The target is a flavin reductase family protein from Bacillota, possibly a single domain of the full protein.

Target sequence: MQTFREIDPFALDLRLFHLIRDEWMLVTAAREGRANPMTASWGGLGMIWGKPAAFIFVRESRYTHDFLDASEGFSLTFFEERYRPQLELCGERSGRELDKVEACGFTVQSALGIPYFAESNLVMLCRKMARQRIEPEGLYLPEVMAEFYADGPGGGPDYHDLYIGEIQKVLSR

The starting design, a 78-residue minibinder: MTEEEYQKLKRLFIHKFPFALPEFFDESPEFMEKAKAAFDAYKAAKGGDAEAAYTDELLSEVFKIYREEKRKADAEKR

Folding the sequences together gives this model.
């Protein structure tokens, strides 16, 4: 069994666009003793308020949105290619209808009160600092509104909320 | 398939499969042609009712096509 090493967030050397867009990540938060992951291929890492931070985008309709609102933090987890089917499941399916952790066969671990998965090879444990709704009046490109926020499955635009989390711990193996 | 139908299919697909690349709809004629054929088949099965064709089954079929065509496109770059 490989052991995670803690590394300094400032020592990270990531091909960030490739990692997020092409390899994807799971965004996971806990609520009432249950962890719920969601696959994301959008996001960012940067600095705000003097802290290394993660920036994630979650549509208001997603089950994970409820978990993020209820929790003090969330994890970002990254995986080797062999877990691609599990990441597809976590992006397609809703945790309202099935236990995604069970369906994927993931082993939940916890640090700083934040759930993550033993099967990952890179973990970022984030304390939630802020949430902001992407509002239509702040969208300057009409094609973004038309492509992503025109009438959706529920008849409304289903905007994303931006969650900003301080990266408190990074685990690698 | 009308332009309006195409744009709605794309929006629903992007919403259901947020990890898929939205630009692939515009950049792969092979994917678009097969996705159109799948939509037309579902629409015909619903008596020509386009709104009834936008089902989870159609979107899953379009995703299977997306995965195959993306794999082919990636292999051609190598």

The site included a basic patch at target R59 and R62, acidic helical faces around E88, E92 and E147, and the aromatics W24 and F148. The binder met it mainly with helix 1 and the following loop, helped by helices 2 and 4. All structures and binding effects here came from computational prediction, with no laboratory measurement behind them.

Each round mutated the parent, the best binder so far, and its mutations were kept only if the variant outranked that parent.

## Round 1

L12M changed a helix 1 leucine resting on target P153, and R67L removed the helix 4 arginine that formed a salt bridge with target E88. For this variant, predicted affinity declined. M12 found no steady partner, while L67 still touched E88 but could not pair with its charge. Either loss could have been responsible.

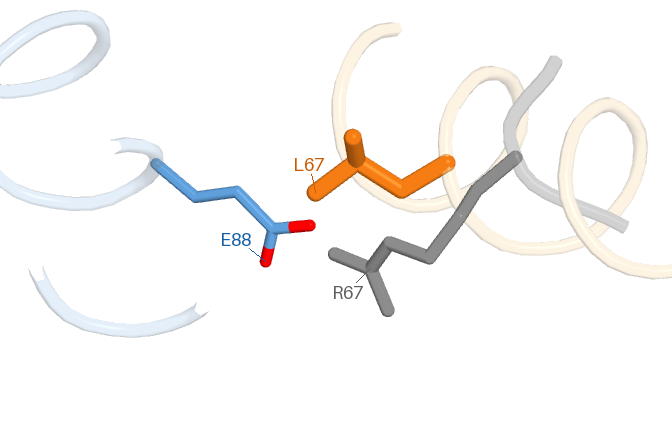
R67L beside target E88, with the old side chain gray, the new one orange and target residues blue. Only one of the repeated predictions is pictured each time, with dashes for its possible hydrogen bonds; some don't hold up in repeat predictions, and the text doesn't count them.

## Round 2

K10Y replaced a helix 1 lysine paired with target E147, and F17N replaced a loop phenylalanine lying against target E92. The variant was expected to bind far more weakly than the parent. It could not be placed reliably on the target, so blaming the lost charge or the lost ring would be guesswork.

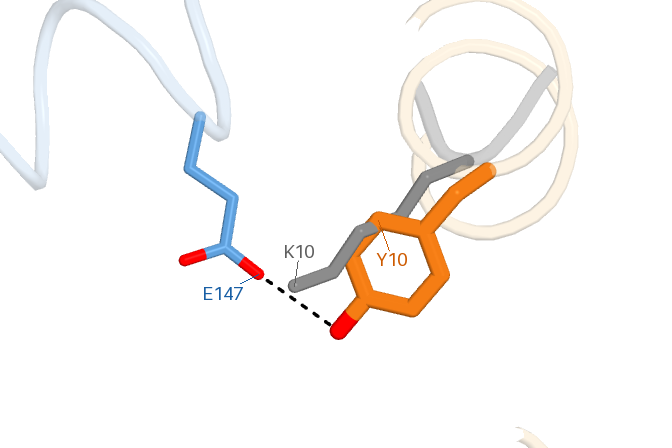
K10Y with target E147.

## Round 3

L12R, K16R, F19H and P22L came together. L12 had touched target P153, K16 had grazed G91 and E92, F19 had lain against W24, E88 and G91, and P22, in helix 2, had met F148. Once these were made, the binder was predicted to grip more loosely.

R12 shifted to target D151, R16 hydrogen-bonded to the E92 backbone, and L22 stayed on F148. H19 kept W24 and G91 but lost E88. The new contacts may not have made up for a smaller, more polar ring at 19.

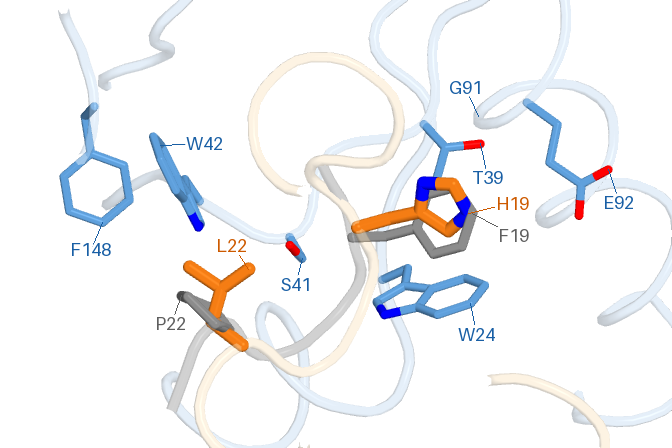
F19H and P22L with target W24, G91, E92 and F148.

## Round 4

A20V, in the loop, and D40E, in helix 3, changed two residues with no steady target contact. The prediction was enhanced binding, and this variant became the parent. Neither new side chain engaged the target, so the contacts did not explain the gain.

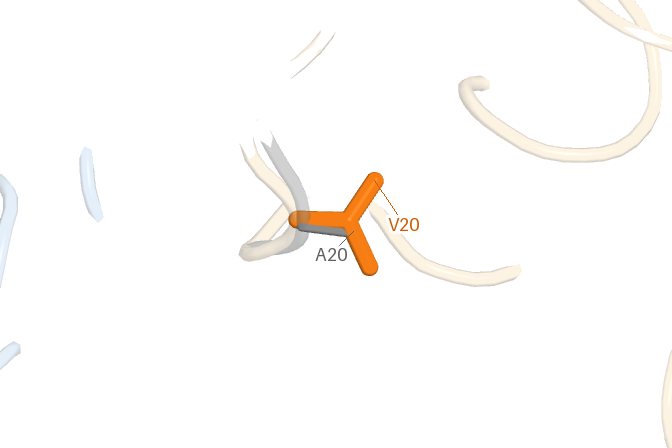
A20V, with no target residue close enough to draw.

## Round 5

H15E and K16Y altered neighbors in helix 1. H15 had packed against target R59 and P153, with a hydrogen bond to D158 and a backbone one to R62; K16 had only brushed G91 and E92. With these mutations, the modelled complex weakened sharply and had no dependable pose. A glutamate near target D158 could have been repelled, though the bulky tyrosine was also a suspect.

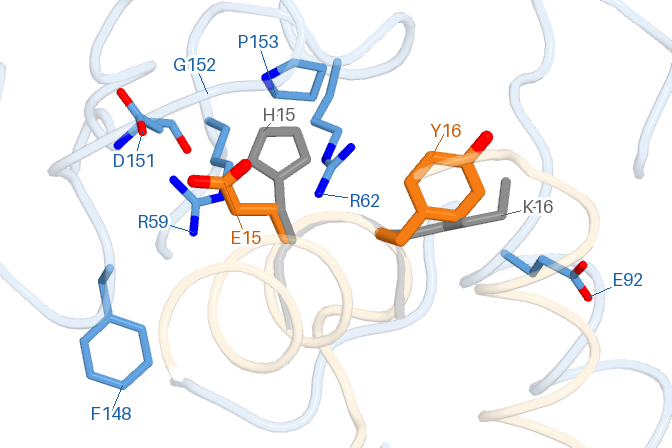
H15E and K16Y laid onto the parent's pose, with target R59, R62, E92 and P153.

## Round 6

R11M took away a helix 1 arginine lying on target E147 and A150, and P18Q replaced a loop proline whose backbone hydrogen-bonded to target S41. Predicted affinity fell steeply, and the binder's placement became uncertain. Losing a positive charge beside an acidic surface may have hurt, as may loosening the loop.

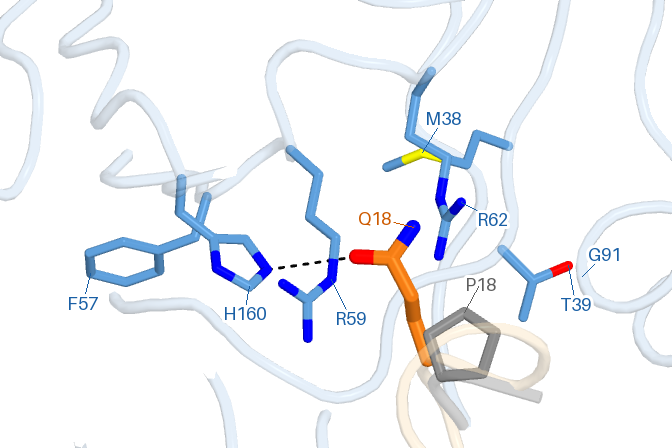
P18Q with target T39, R59, R62 and H160.

## Round 7

F17K replaced the ring on target E92, and E23D shortened a helix 2 residue that just reached target R21. Binding was expected to be much weaker than the parent's, and no trustworthy pose emerged. Lysine might seem a natural partner for glutamate, but this second loss involving F17 suggested that its hydrophobic bulk mattered more.

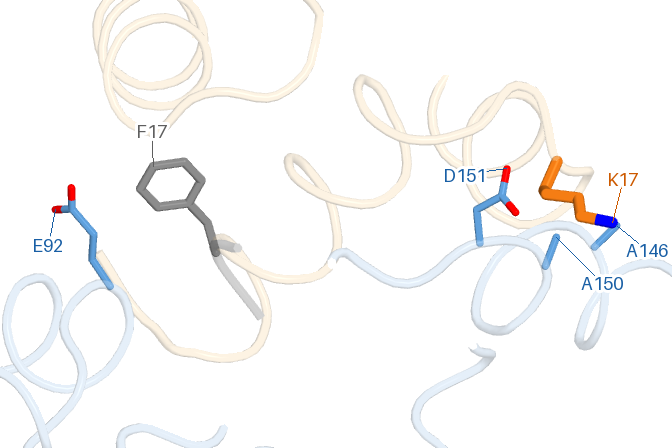
F17K laid onto the parent's pose, with target E92, A146, A150 and D151.

## Round 8

I14Q changed the helix 1 isoleucine against target E147 and F148, and F63H the helix 4 phenylalanine against target E88. With both made, the computed grip was far looser, and the binding mode was unresolved. Each put a polar group in place of nonpolar packing, a plausible cost that could not be divided between them.

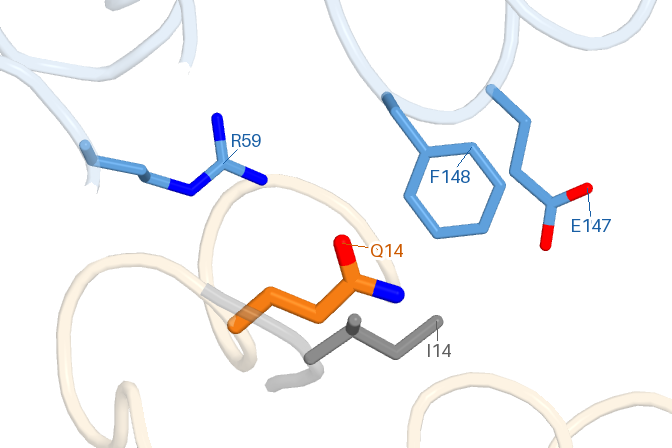
I14Q with target R59, E147 and F148.

## Round 9

H15F replaced the histidine bonded to target D158, and P22W enlarged the residue on target F148. The predicted call was reduced binding. F15 packed against target R59, R62 and P153 and kept the backbone bond, but could not hydrogen-bond to D158. W22 covered target E147 and F148, and binder F19 gained backbone bonds to target W24 and S41. The missing polar bond may have outweighed all this, or tryptophan may have been too large.

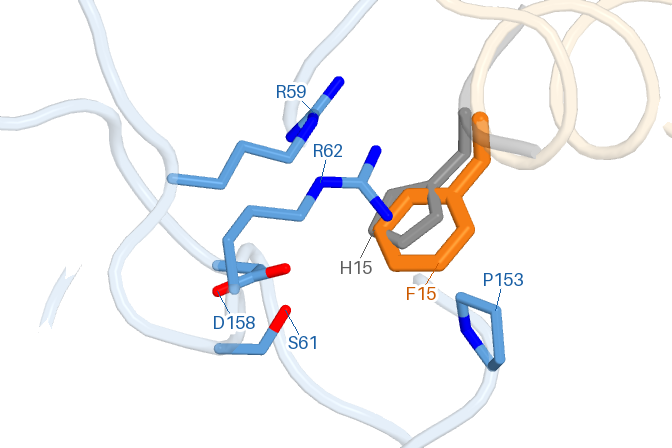
H15F with target R59, R62, P153 and D158.

## Round 10

R11I replaced the arginine on target E147 and A150, and L21A trimmed a loop leucine touching target R21. Owing to the pair, the modelled complex weakened. I11 only skimmed the target from A146 to G152, and A21 lost contact. Binder D26 also came close to target E147, so the binder had shed a positive charge while bringing two acids together, probably a poor trade.

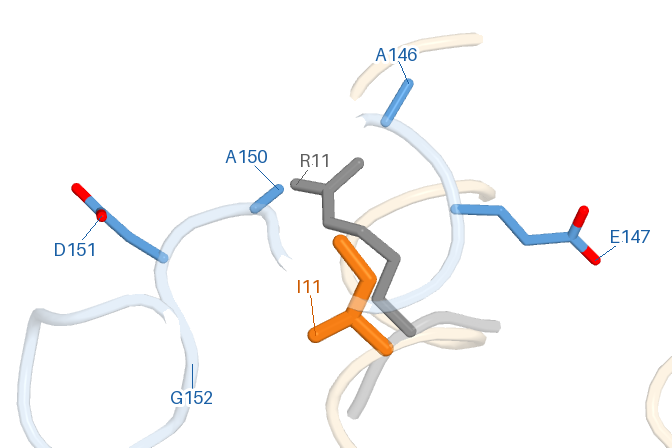
R11I with target A146, E147, A150, D151 and G152.

## Round 11

P18E replaced the proline whose backbone bonded to target S41, and P22F the proline on target F148. For this variant, predicted affinity improved, and it became the parent.

E18 formed salt bridges with target R59 and R62, hydrogen-bonded to H160, and packed against W42 and H160. F22 lay on target F148. A carboxylate answering the basic patch and a ring meeting a ring both made chemical sense, though neither was tested alone. Binder F19 again gained backbone bonds to target W24 and S41, but these had also appeared in two losing variants.

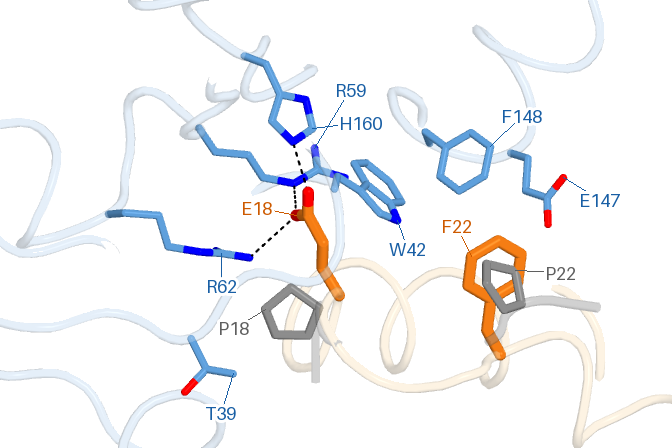
P18E and P22F with target W42, R59, R62, F148 and H160.

## Round 12

R11A truncated an arginine that now lay on target E147 and paired with D151, while F17R replaced the ring on target E92. The variant was expected to bind far more weakly than the parent. A11 hardly reached E147. R17 did form a salt bridge with E92, but this evidently could not offset losing the ring, the D151 pairing, or both.

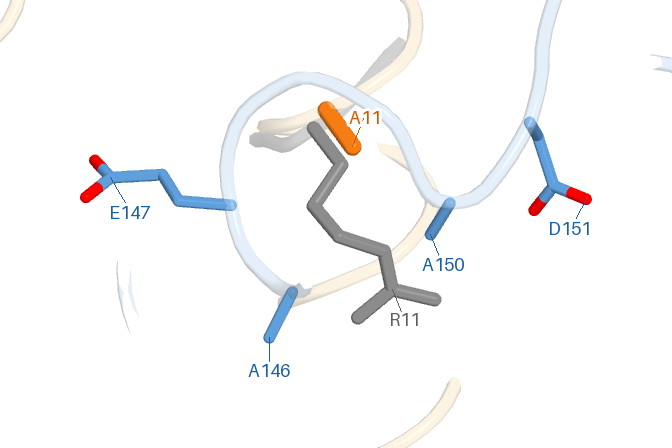
R11A with target A146, E147, A150 and D151.

## Round 13

This round combined R11D, K16H, E18N and F63K. R11 had paired with target D151 and E18 with R59 and R62; K16 had grazed R62 and G91, and F63 now rested on E92. Once these were made, the predicted grip was much looser, with no reliable pose. Reversing one paired charge and neutralizing another probably spoiled the electrostatic match, although four mutations left the blame uncertain.

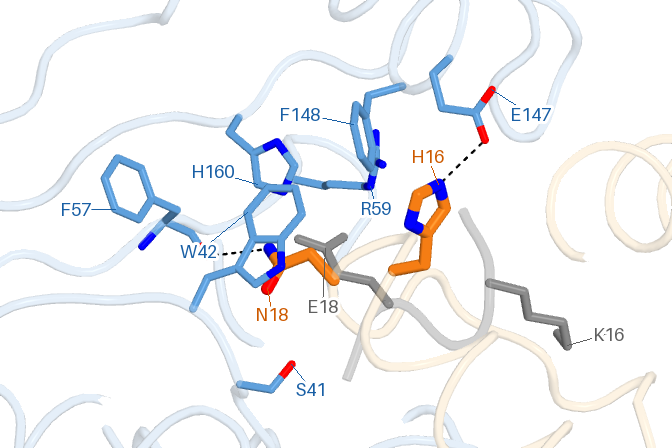
E18N and K16H with target W42, R59, F148 and H160.

## Round 14

F19D replaced the loop ring that packed against target W24, T39, E88 and G91 and whose backbone bonded to W24 and S41. F63N replaced the ring on target E92. The prediction was greatly reduced binding. D19 retained only its packing on W24, without the backbone bonds, and N63 scarcely touched E92. Small polar groups presumably could not cover these surfaces, and aspartate added negative charge near an acidic helix.

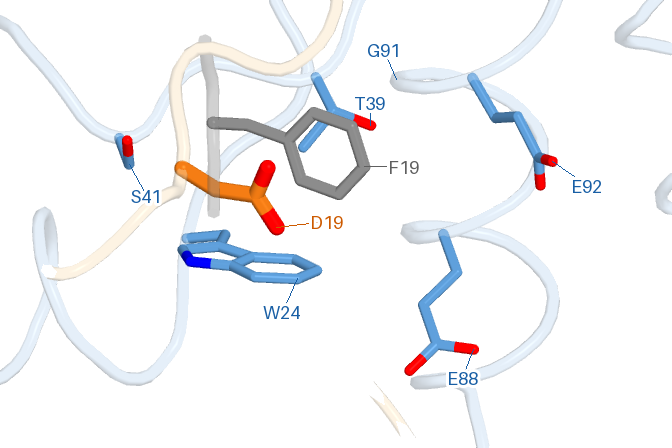
F19D with target W24, T39, S41, E88, G91 and E92.

## Round 15

H15N changed the histidine that touched target R59, P153 and D158 and bonded to R62 and D158. F22P restored the proline in place of the ring on target F148. Owing to these, the modelled complex weakened. N15 gave up P153 but still hydrogen-bonded to R62 and D158, whereas P22 lost F148 and merely brushed E147. The missing aromatic contact seemed the likelier cost.

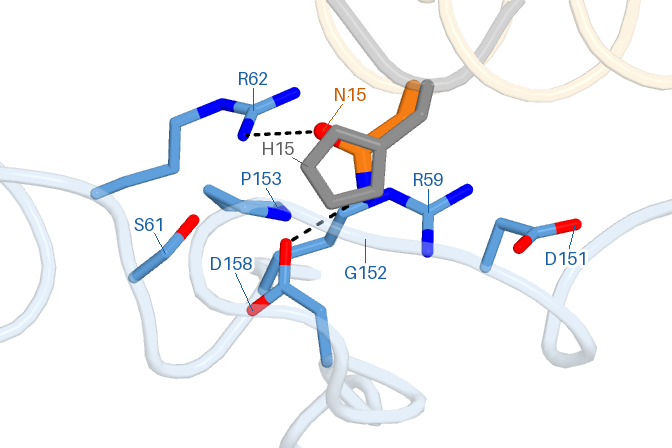
H15N with target R59, R62, P153 and D158.

## Round 16

K10R, H15N, L21H and E57D came together. K10 had by now only grazed target E147, as L21 had target R21. H15 had bonded to target R62 and D158, and E57, in helix 4, had no steady partner. Predicted affinity rose, and the variant became the parent.

R10 formed a salt bridge with target E147, perhaps helped by arginine's reach. N15 kept the bond to target D158 and made backbone bonds to both R59 and R62. H21 and D57 had no steady contacts. No single mutation could take the credit, but asparagine was evidently acceptable at 15, which further implicated F22P in the previous round.

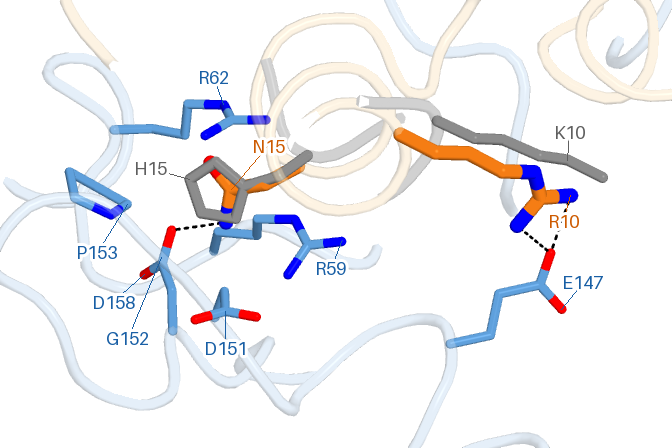
H15N and K10R with target R59, R62, E147 and D158.

## Round 17

K16Y enlarged a lysine that lightly touched target R62, G91 and E92, and F19I replaced the ring against target W24, T39, E88 and G91. Binding was expected to be far weaker than the parent's, and the model found no convincing pose. Hydrophobicity alone may not have sufficed at 19, where branched isoleucine lacks a flat face. However, K16Y had also featured in an earlier steep loss.

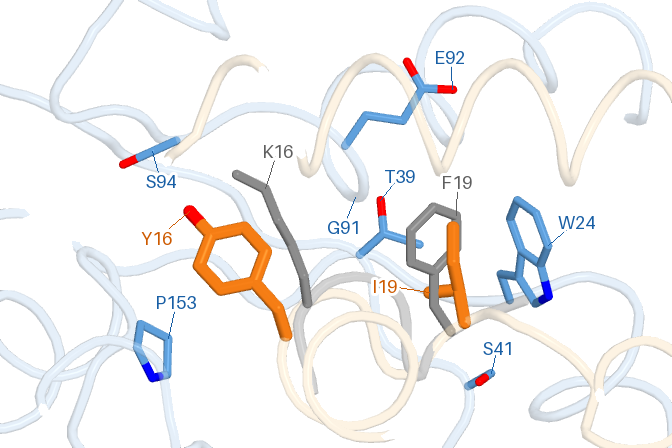
F19I and K16Y with target W24, T39, G91 and E92.

## Round 18

K8R, R10D, R11N and F19Q altered helix 1 and the loop. K8 had touched target D151, R10 and R11 had paired with E147 and D151, and F19 had packed against W24 and its neighbors. With all four made, the computed grip was far looser and the pose undetermined. Removing both basic partners of those acids along with the ring was probably too much.

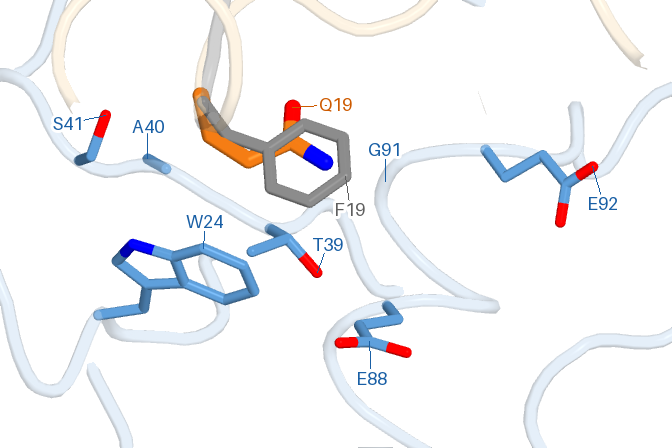
F19Q with target W24, T39, S41, E88 and G91.

## What the predictions favored

The best design came from round 16 and carried K10R, H15N, P18E, A20V, L21H, P22F, D40E and E57D. It had a confidently modelled interface and was predicted to bind far better than the start.

Final sequence: MTEEEYQKLRRLFINKFEFVHFEFFDESPEFMEKAKAAFEAYKAAKGGDAEAAYTDDLLSEVFKIYREEKRKADAEKR

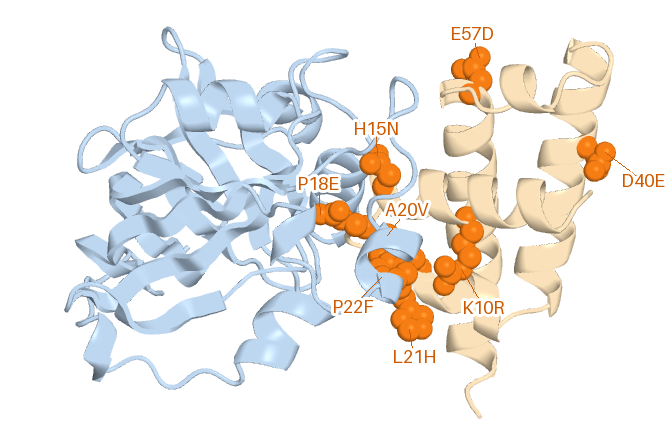
The whole final complex, with the target pale blue, the binder pale orange and side chains that differ from the start as orange spheres.

Because mutations always came in groups, the preferences at single positions remained inferences. The predictions favored matched charges: binder arginines at 10, 11 and 67 facing target E147, D151 and E88, and glutamate at 18 facing target R59 and H160. At binder position 15 they favored histidine or asparagine, able to hydrogen-bond to target D158.

They also favored nonpolar packing, with binder F19 against target W24, T39, E88 and G91, F17 and F63 on E92, I14 on E147 and F148, and F22 on W42 and F148. Every variant that replaced binder R11, F17, F19 or F63 fared worse. The changes to avoid were acids at binder positions 10, 11 or 15, and trading the interface phenylalanines for polar or charged side chains, even where a new salt bridge was on offer.